Substitutions in a minibinder designed against rice ORR3

Target, the two-component response regulator ORR3 of Oryza sativa subsp. indica: MSTKTVPEPEPHVLAVDDSIVDRTVISRLLRSSKYRVTTVDSGKRALEVLSLDRNVHMIITDYCMPEMTGFDLLKRVKESAELKEIPVVLMSSENSPTRIRRCLEEGAEDFLIKPVRPSDVSRLCNRVIMK

Starting binder, 72 residues: SEAERGVARYFAEILRRTYREVERFPGSPEAFDEFLEWARFIIGDPDIREWVRNSPKYGGLLAYAERQVAAQ

Computed backbone of the complex, before any changes:
């Protein structure tokens, strides 16, 4: 007798930031919206998680990171046939219209200026995860 | 932990800055709504709330924020 019930997948956000305080801050904000959160401290680690876990529903990444920037990560995700459907949101403390425009042109779902607000998180989750 | 204290201080400083905007623009619903948004977030997280409450720098602001949230 097999069970016919399959648990609904929980929305899963991959948060990428090399700063332990900033990584913890965004994790705290995301968890307040009751989503599963995986945090990593680099773009390389983000790509490793993405290769192992096909149930990531959104990537939120800091822009300025050593070696692989959030922009570099965005490009790697969008050029991958397997990953390009995953929304990528960038975060930065710097309001740079040129940088924002470049990210949006490369397929970023959004670009947020730190500090990221609780309402920003709710809006993102409603727009990209719950649809 | 040291990261958790840094997180609590991060949110407390945001609360302080949004309150400064309320003082600079009395009657602005946008400034007050942002202050309340952060107040509710801090109050709703017991660990952050207790750290901020016990902080000499931020505890008084939190007490004020709690009264403003309760008055809504």
């Amino acid at each position: 007798m097999s069970t016919k019930t399959v648990p609904e997948p929980e929305p899963h956000v991959l948060a990428v930031d090399d700063s332990i305080v900033d990584r913890t801050v965004i994790s705290r904000l995301l968890r307040s919206s009751k989503y599963r959160v995986t945090t990593v401290d680099s773009g390389k680690r983000a790509l490793e998680v993405l290769s192992l876990d096909r149930n990531v529903h959104m990537i939120i990444t800091d822009y300025c990171m050593p070696e692989m920037t959030g922009f570099d990560l965005l490009k790697r995700v969008k050029e991958s046939a397997e990953l390009k459907e995953i929304p990528v949101v960038l975060m930065s403390s710097e309001n740079s219209p040129t940088r924002i425009r470049r990210c949006l042109e490369e397929g970023a779902e959004d670009f947020l200026i730190k500090p990221v607000r609780p309402s920003d998180v709710s809006r993102l989750c409603n727009r990209v995860i719950m649809k | 932990s040291e990261a958790e204290r840094g997180v609590a201080r991060y949110f407390a400083e945001i609360l302080r800055r949004t309150y400064r905007e309320v003082e600079r623009f009395p009657g602005s619903p946008e400034a007050f709504d942002e202050f309340l948004e952060w107040a509710r977030f801090i109050i709703g997280d017991p660990d952050i709330r207790e750290w901020v409450r016990n902080s000499p720098k931020y505890g008084g602001l939190l007490a004020y924020a709690e009264r403003q949230v309760a008055a809504q």

The site combines a helical stretch of the target (I20 to S32) with a loop and the start of another helix (P115 to S119). It is largely nonpolar, with positive charges at target R28 and R117. The binder meets it with three helices and a loop. Residues below belong to the binder unless assigned to the target, and each mutant is compared with the template, the best design so far. All structures and effects on binding are computed predictions, not measurements.

(1) The first mutant combines E4D in helix 1 with D33N and W38F in helix 2, and predicted affinity is about the same. W38 lies against target L29, V116, R117 and P118, whereas the smaller F38 reaches only R117 and P118. D4 gains a salt bridge to target R28, and position 33 has no lasting contact in either form. The bridge, along with new contacts from F41 to target R28 and S32, may offset the smaller ring. The starting design remains the template.

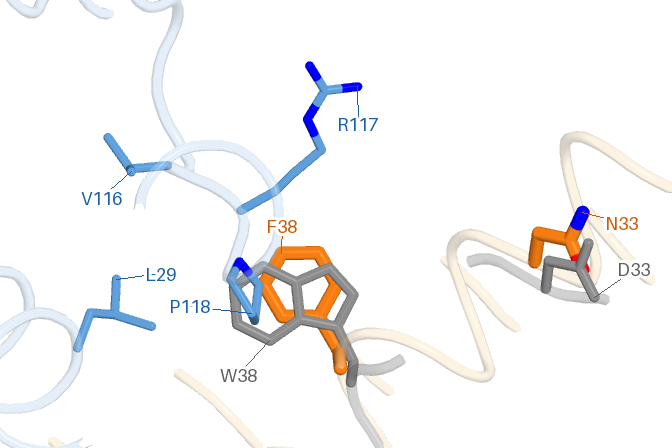
W38F and D33N with target L29, V116, R117 and P118; old side chains are gray, new ones orange and target residues blue. Throughout, dashed lines are the polar contacts of just the one model drawn; a bond that most other predictions lack is treated as absent in the text.

(2) E21R, in helix 1, leaves predicted affinity essentially unchanged. Neither side chain engages the target steadily, which probably explains why reversing the charge is tolerated. The swap is not kept.

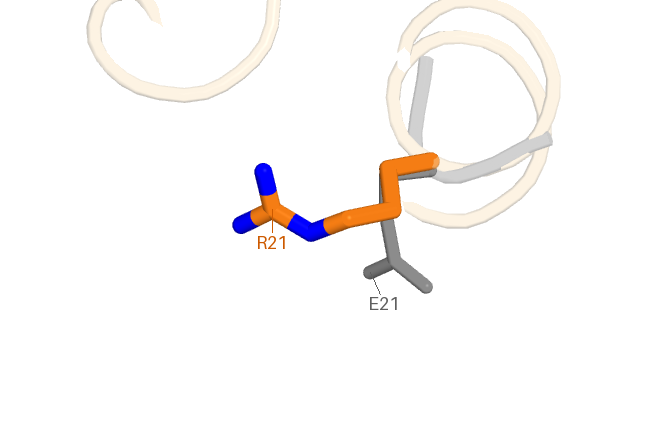
E21R, with no target residue near enough to be drawn.

(3) With A3I and Y10V in helix 1 and I48G in helix 3, predicted affinity is far lower. In the template, A3 touches target I20, Y10 covers target V25 and P115, and I48 leans on target R28. The mutant cannot be placed reliably on the target, so its contacts are unknown. Glycine removes the side chain at 48 and may destabilize the helix, but no swap can be singled out. All three are discarded.

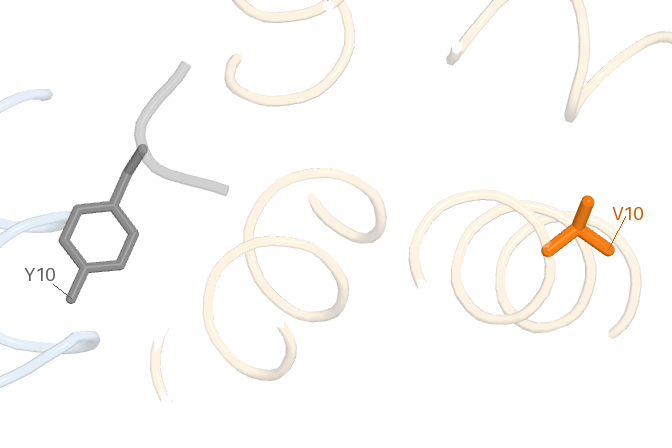
Y10V, with the old binder overlaid on the new pose and no target residue within drawing range.

(4) Predicted affinity for the combination of F11I, E34W and D47Y, one swap in each helix, is far lower. I11 keeps the contact of F11 with target V25 but no longer reaches target L29. W34 rests on target R117 without the former salt bridge, and Y47 only grazes target R28, with which D47 paired. E37 also loses its hydrogen bond to the backbone of target S119. Reduced nonpolar coverage and lost charge pairs plausibly add up, despite a new bridge from E4 to target R28. The template stands.

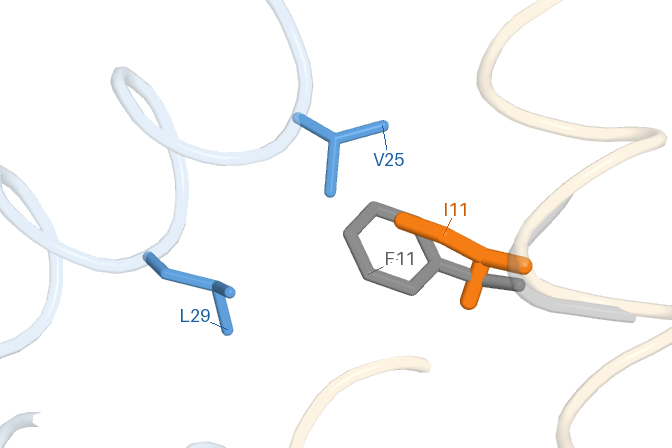
F11I beside target V25 and L29.

(5) E34I alone, in helix 2, makes no appreciable difference to predicted affinity. Isoleucine still lies against target R117 but cannot form the salt bridge. That bridge therefore appears dispensable, perhaps because E37 pairs with the same arginine. The swap is not carried forward.

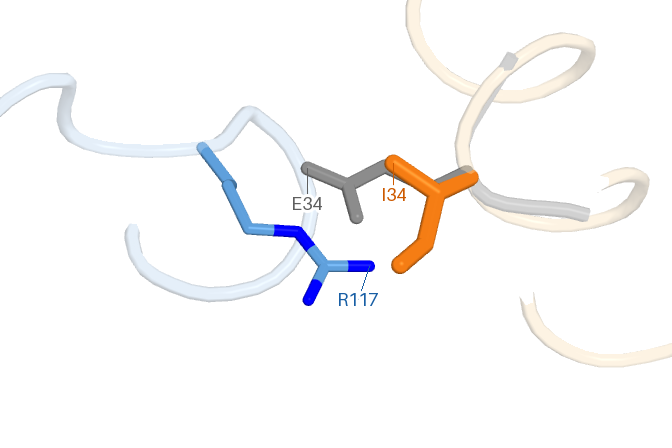
E34I beside target R117.

(6) When Y10V is made by itself, predicted affinity holds about level. Valine retains target V25 but falls short of target P115, and helix 1 also loses the contacts of V7 with target V25 and I14 with target P115. New contacts from F11 and F41 to target R28 may compensate. This swap alone does not reproduce the large drop in mutant 3, which points to A3I, I48G or the combination. The template keeps Y10.

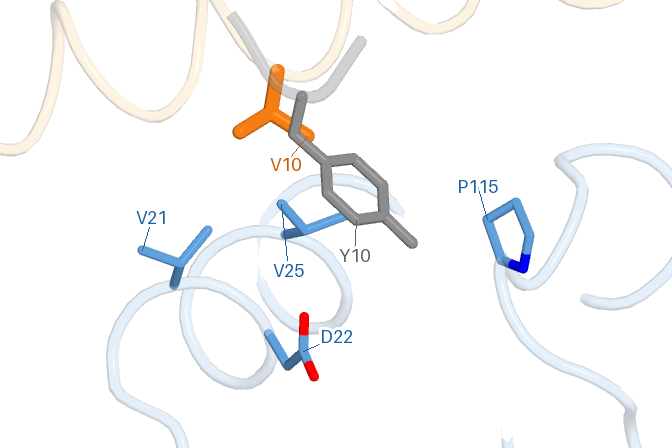
Y10V with target V21, D22, V25 and P115.

(7) I14V in helix 1, together with D33N and E34A in helix 2, gives slightly higher predicted affinity. V14 sits on target P115 as isoleucine did, N33 remains out of steady contact, and A34 gives up both the packing and the salt bridge with target R117. F11 gains a contact with target R28, but it also does so in mutants that bring no improvement. The contacts do not readily explain the small gain. This mutant becomes the template.

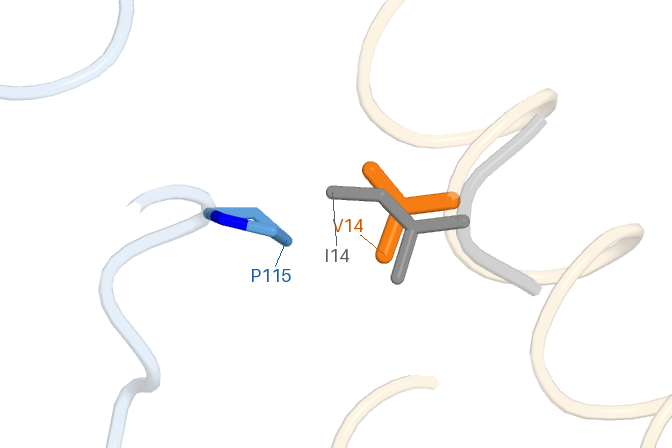
I14V against target P115.

(8) After D47H in helix 3, predicted affinity is much as before. The aspartate forms a salt bridge with target R28, whereas histidine only brushes it. D45, in the preceding loop, pairs with the same arginine and may make the charge at 47 redundant. D47 stays in the template.

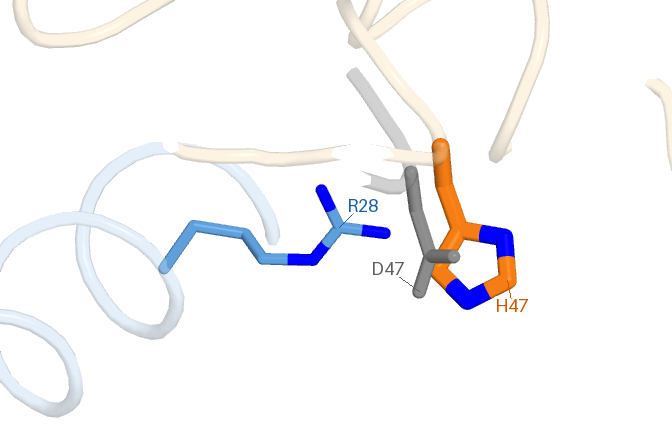
D47H next to target R28.

(9) The helix 1 swap T18E yields slightly higher predicted affinity. Neither threonine nor glutamate holds a steady target contact in this comparison, so direct contacts do not account for the result. An added negative charge may suit the arginine-bearing site from a distance. E18 is carried forward in the new template.

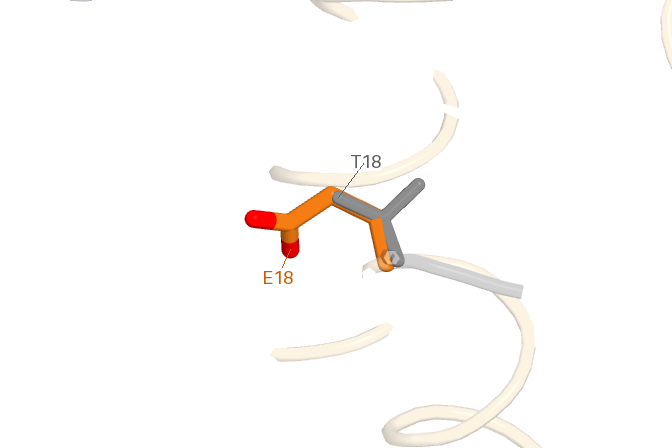
T18E, with no target residue close enough to appear.

(10) E4G, G6A and Y10R are combined in helix 1, and predicted affinity is lower. R10 keeps the tyrosine's contact with target V25 and adds a salt bridge to target D22. Position 4 has no steady contact before or after, and A6, like glycine, only skims target V21. V7 shifts from target V25 to V21, while I48 loses target R28. The lost packing, or a helix loosened by G4, may outweigh the new charge pair. None of the swaps is kept.

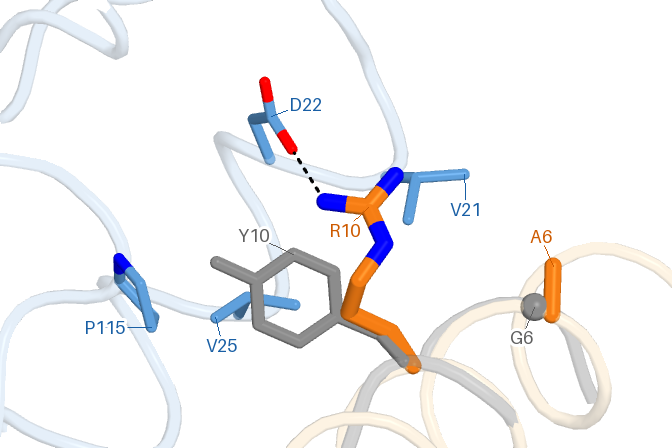
Y10R and G6A with target V21, D22, V25 and P115.

(11) For G6L, V7A and R9A, all in helix 1, predicted affinity is higher. L6 settles against target V21, which glycine hardly reached. A7 retains target T24 but releases target V25, and position 9 makes no steady contact in either form. Covering the nonpolar valine is a plausible source of the gain, as is the greater helix propensity of leucine and alanine over glycine and valine, although the swaps are not tested separately. All three enter the template, in which E18 is also modelled in a salt bridge with target R117.

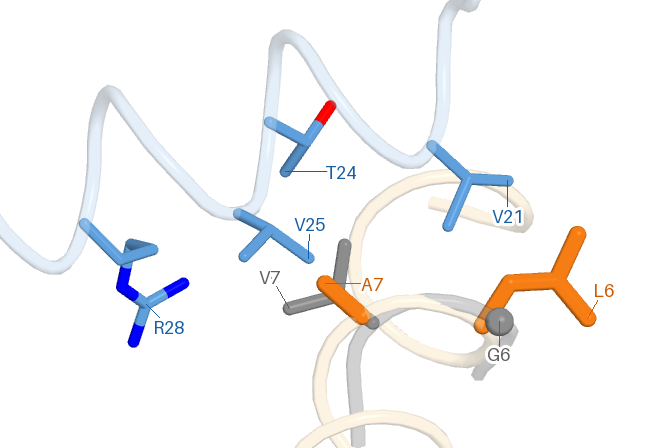
V7A and G6L with target V21, T24, V25 and R28.

(12) V22A in helix 1, F25H in the following loop and A34V in helix 2 together leave predicted affinity about where it was. Positions 22 and 25 have no steady hold on the target before or after. V34 makes fuller contact with target R117 than alanine does, but the bridge from E18 to that arginine disappears, as does the contact of F41 with target R28. These changes may cancel, and the template is retained.

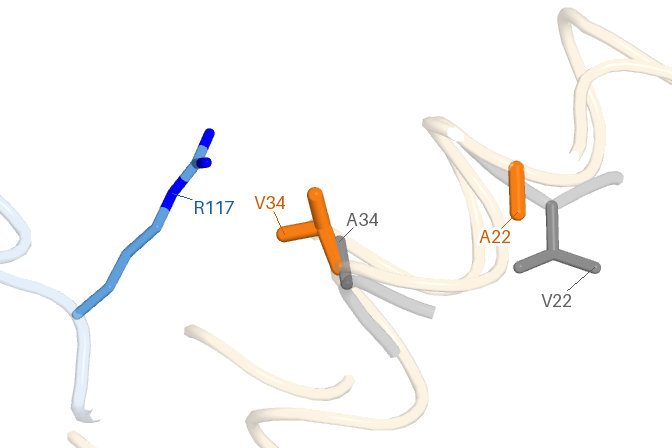
A34V and V22A, shown with target R117.

(13) A mutant carrying A3Y and V14L in helix 1 and A34E in helix 2 has lower predicted affinity. Y3 adds target T24 to the contact alanine had with target I20, and L14 stays on target P115. E34 lies against target R117 without recovering its original salt bridge. Elsewhere, L6 loses target V21, Y10 loses target P115 and W38 loses target V116. The larger side chains may prop the binder away from these nonpolar partners, though which is responsible is unresolved. The swaps are dropped.

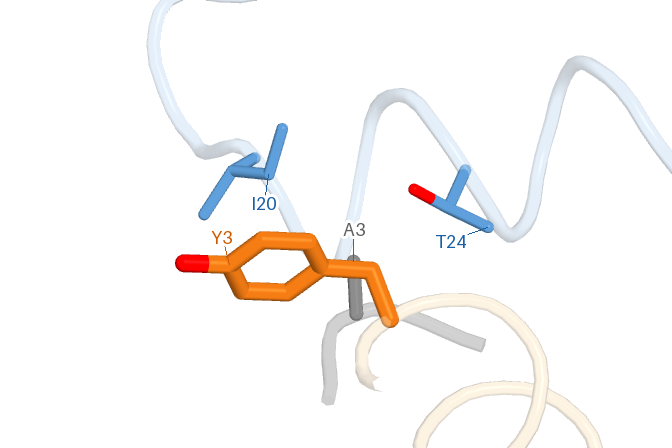
A3Y with target I20 and T24.

(14) W38Y, in helix 2, produces no clear change in predicted affinity. Tyrosine stays against target R117 and P118, and trades the tryptophan's packing with target L29 and V116 for a hydrogen bond to the V116 backbone. That bond may balance the smaller ring and other losses, including the bridge from E18 to target R117 and the contact of I48 with target R28. The template keeps W38.

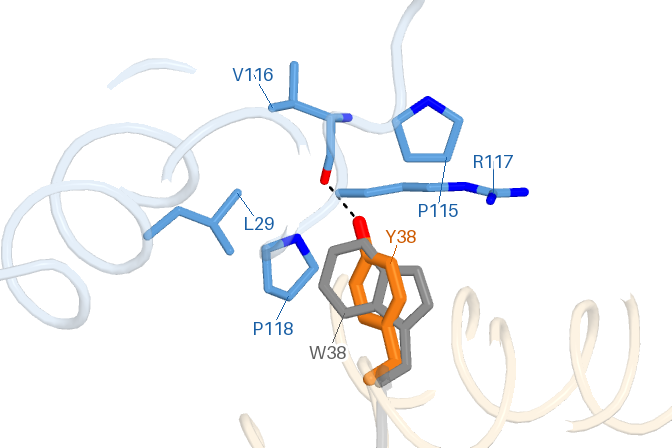
W38Y among target L29, P115, V116, R117 and P118.

The best design overall is mutant 11, which differs from the start by G6L, V7A, R9A, I14V, T18E, D33N and E34A. Its predicted affinity is far higher than that of the starting binder, and its interface is modelled with confidence.

Final sequence: SEAERLAAAYFAEVLRREYREVERFPGSPEAFNAFLEWARFIIGDPDIREWVRNSPKYGGLLAYAERQVAAQ

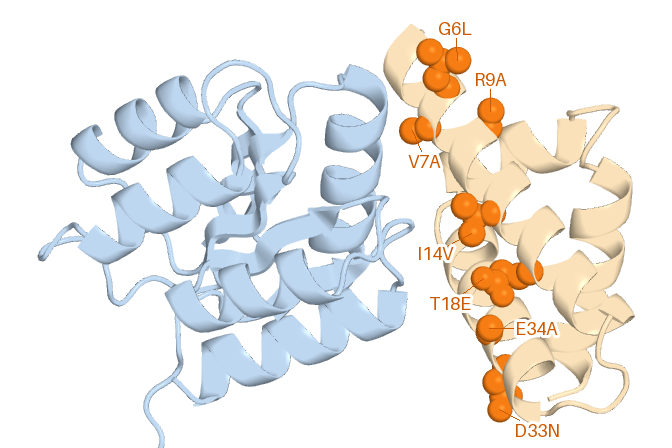
The final complex, with the target pale blue, the binder pale orange and side chains that differ from the start as orange spheres.

The predictions favor a binder that covers the nonpolar surface of ORR3 and places acidic groups beside its arginines. At the center, aromatic F11, W38 and F41 surround target L29 and extend to target V25 and P118. Position 38 tolerates tyrosine and, alongside other swaps, phenylalanine. Along helix 1, the favored pattern is leucine at 6 against target V21, small residues at 3 and 7, tyrosine or valine at 10 against target V25, and valine at 14 against target P115.

Around this center, E18 and E37 pair with target R117, E37 also hydrogen-bonds to target S119, and D45, D47 and nonpolar I48 meet target R28. The acid at 34 or 47 can be given up with little predicted cost. E37, F41 and D45 are never varied, so their roles are inferred from contacts alone. The predictions disfavor combinations that put glycine into a helix at 4 or 48, enlarge position 3, or remove the ring at 11 together with the acids at 34 and 47, although each caution rests on mutants with several swaps. A new salt bridge does not ensure higher predicted affinity when existing packing is lost with it.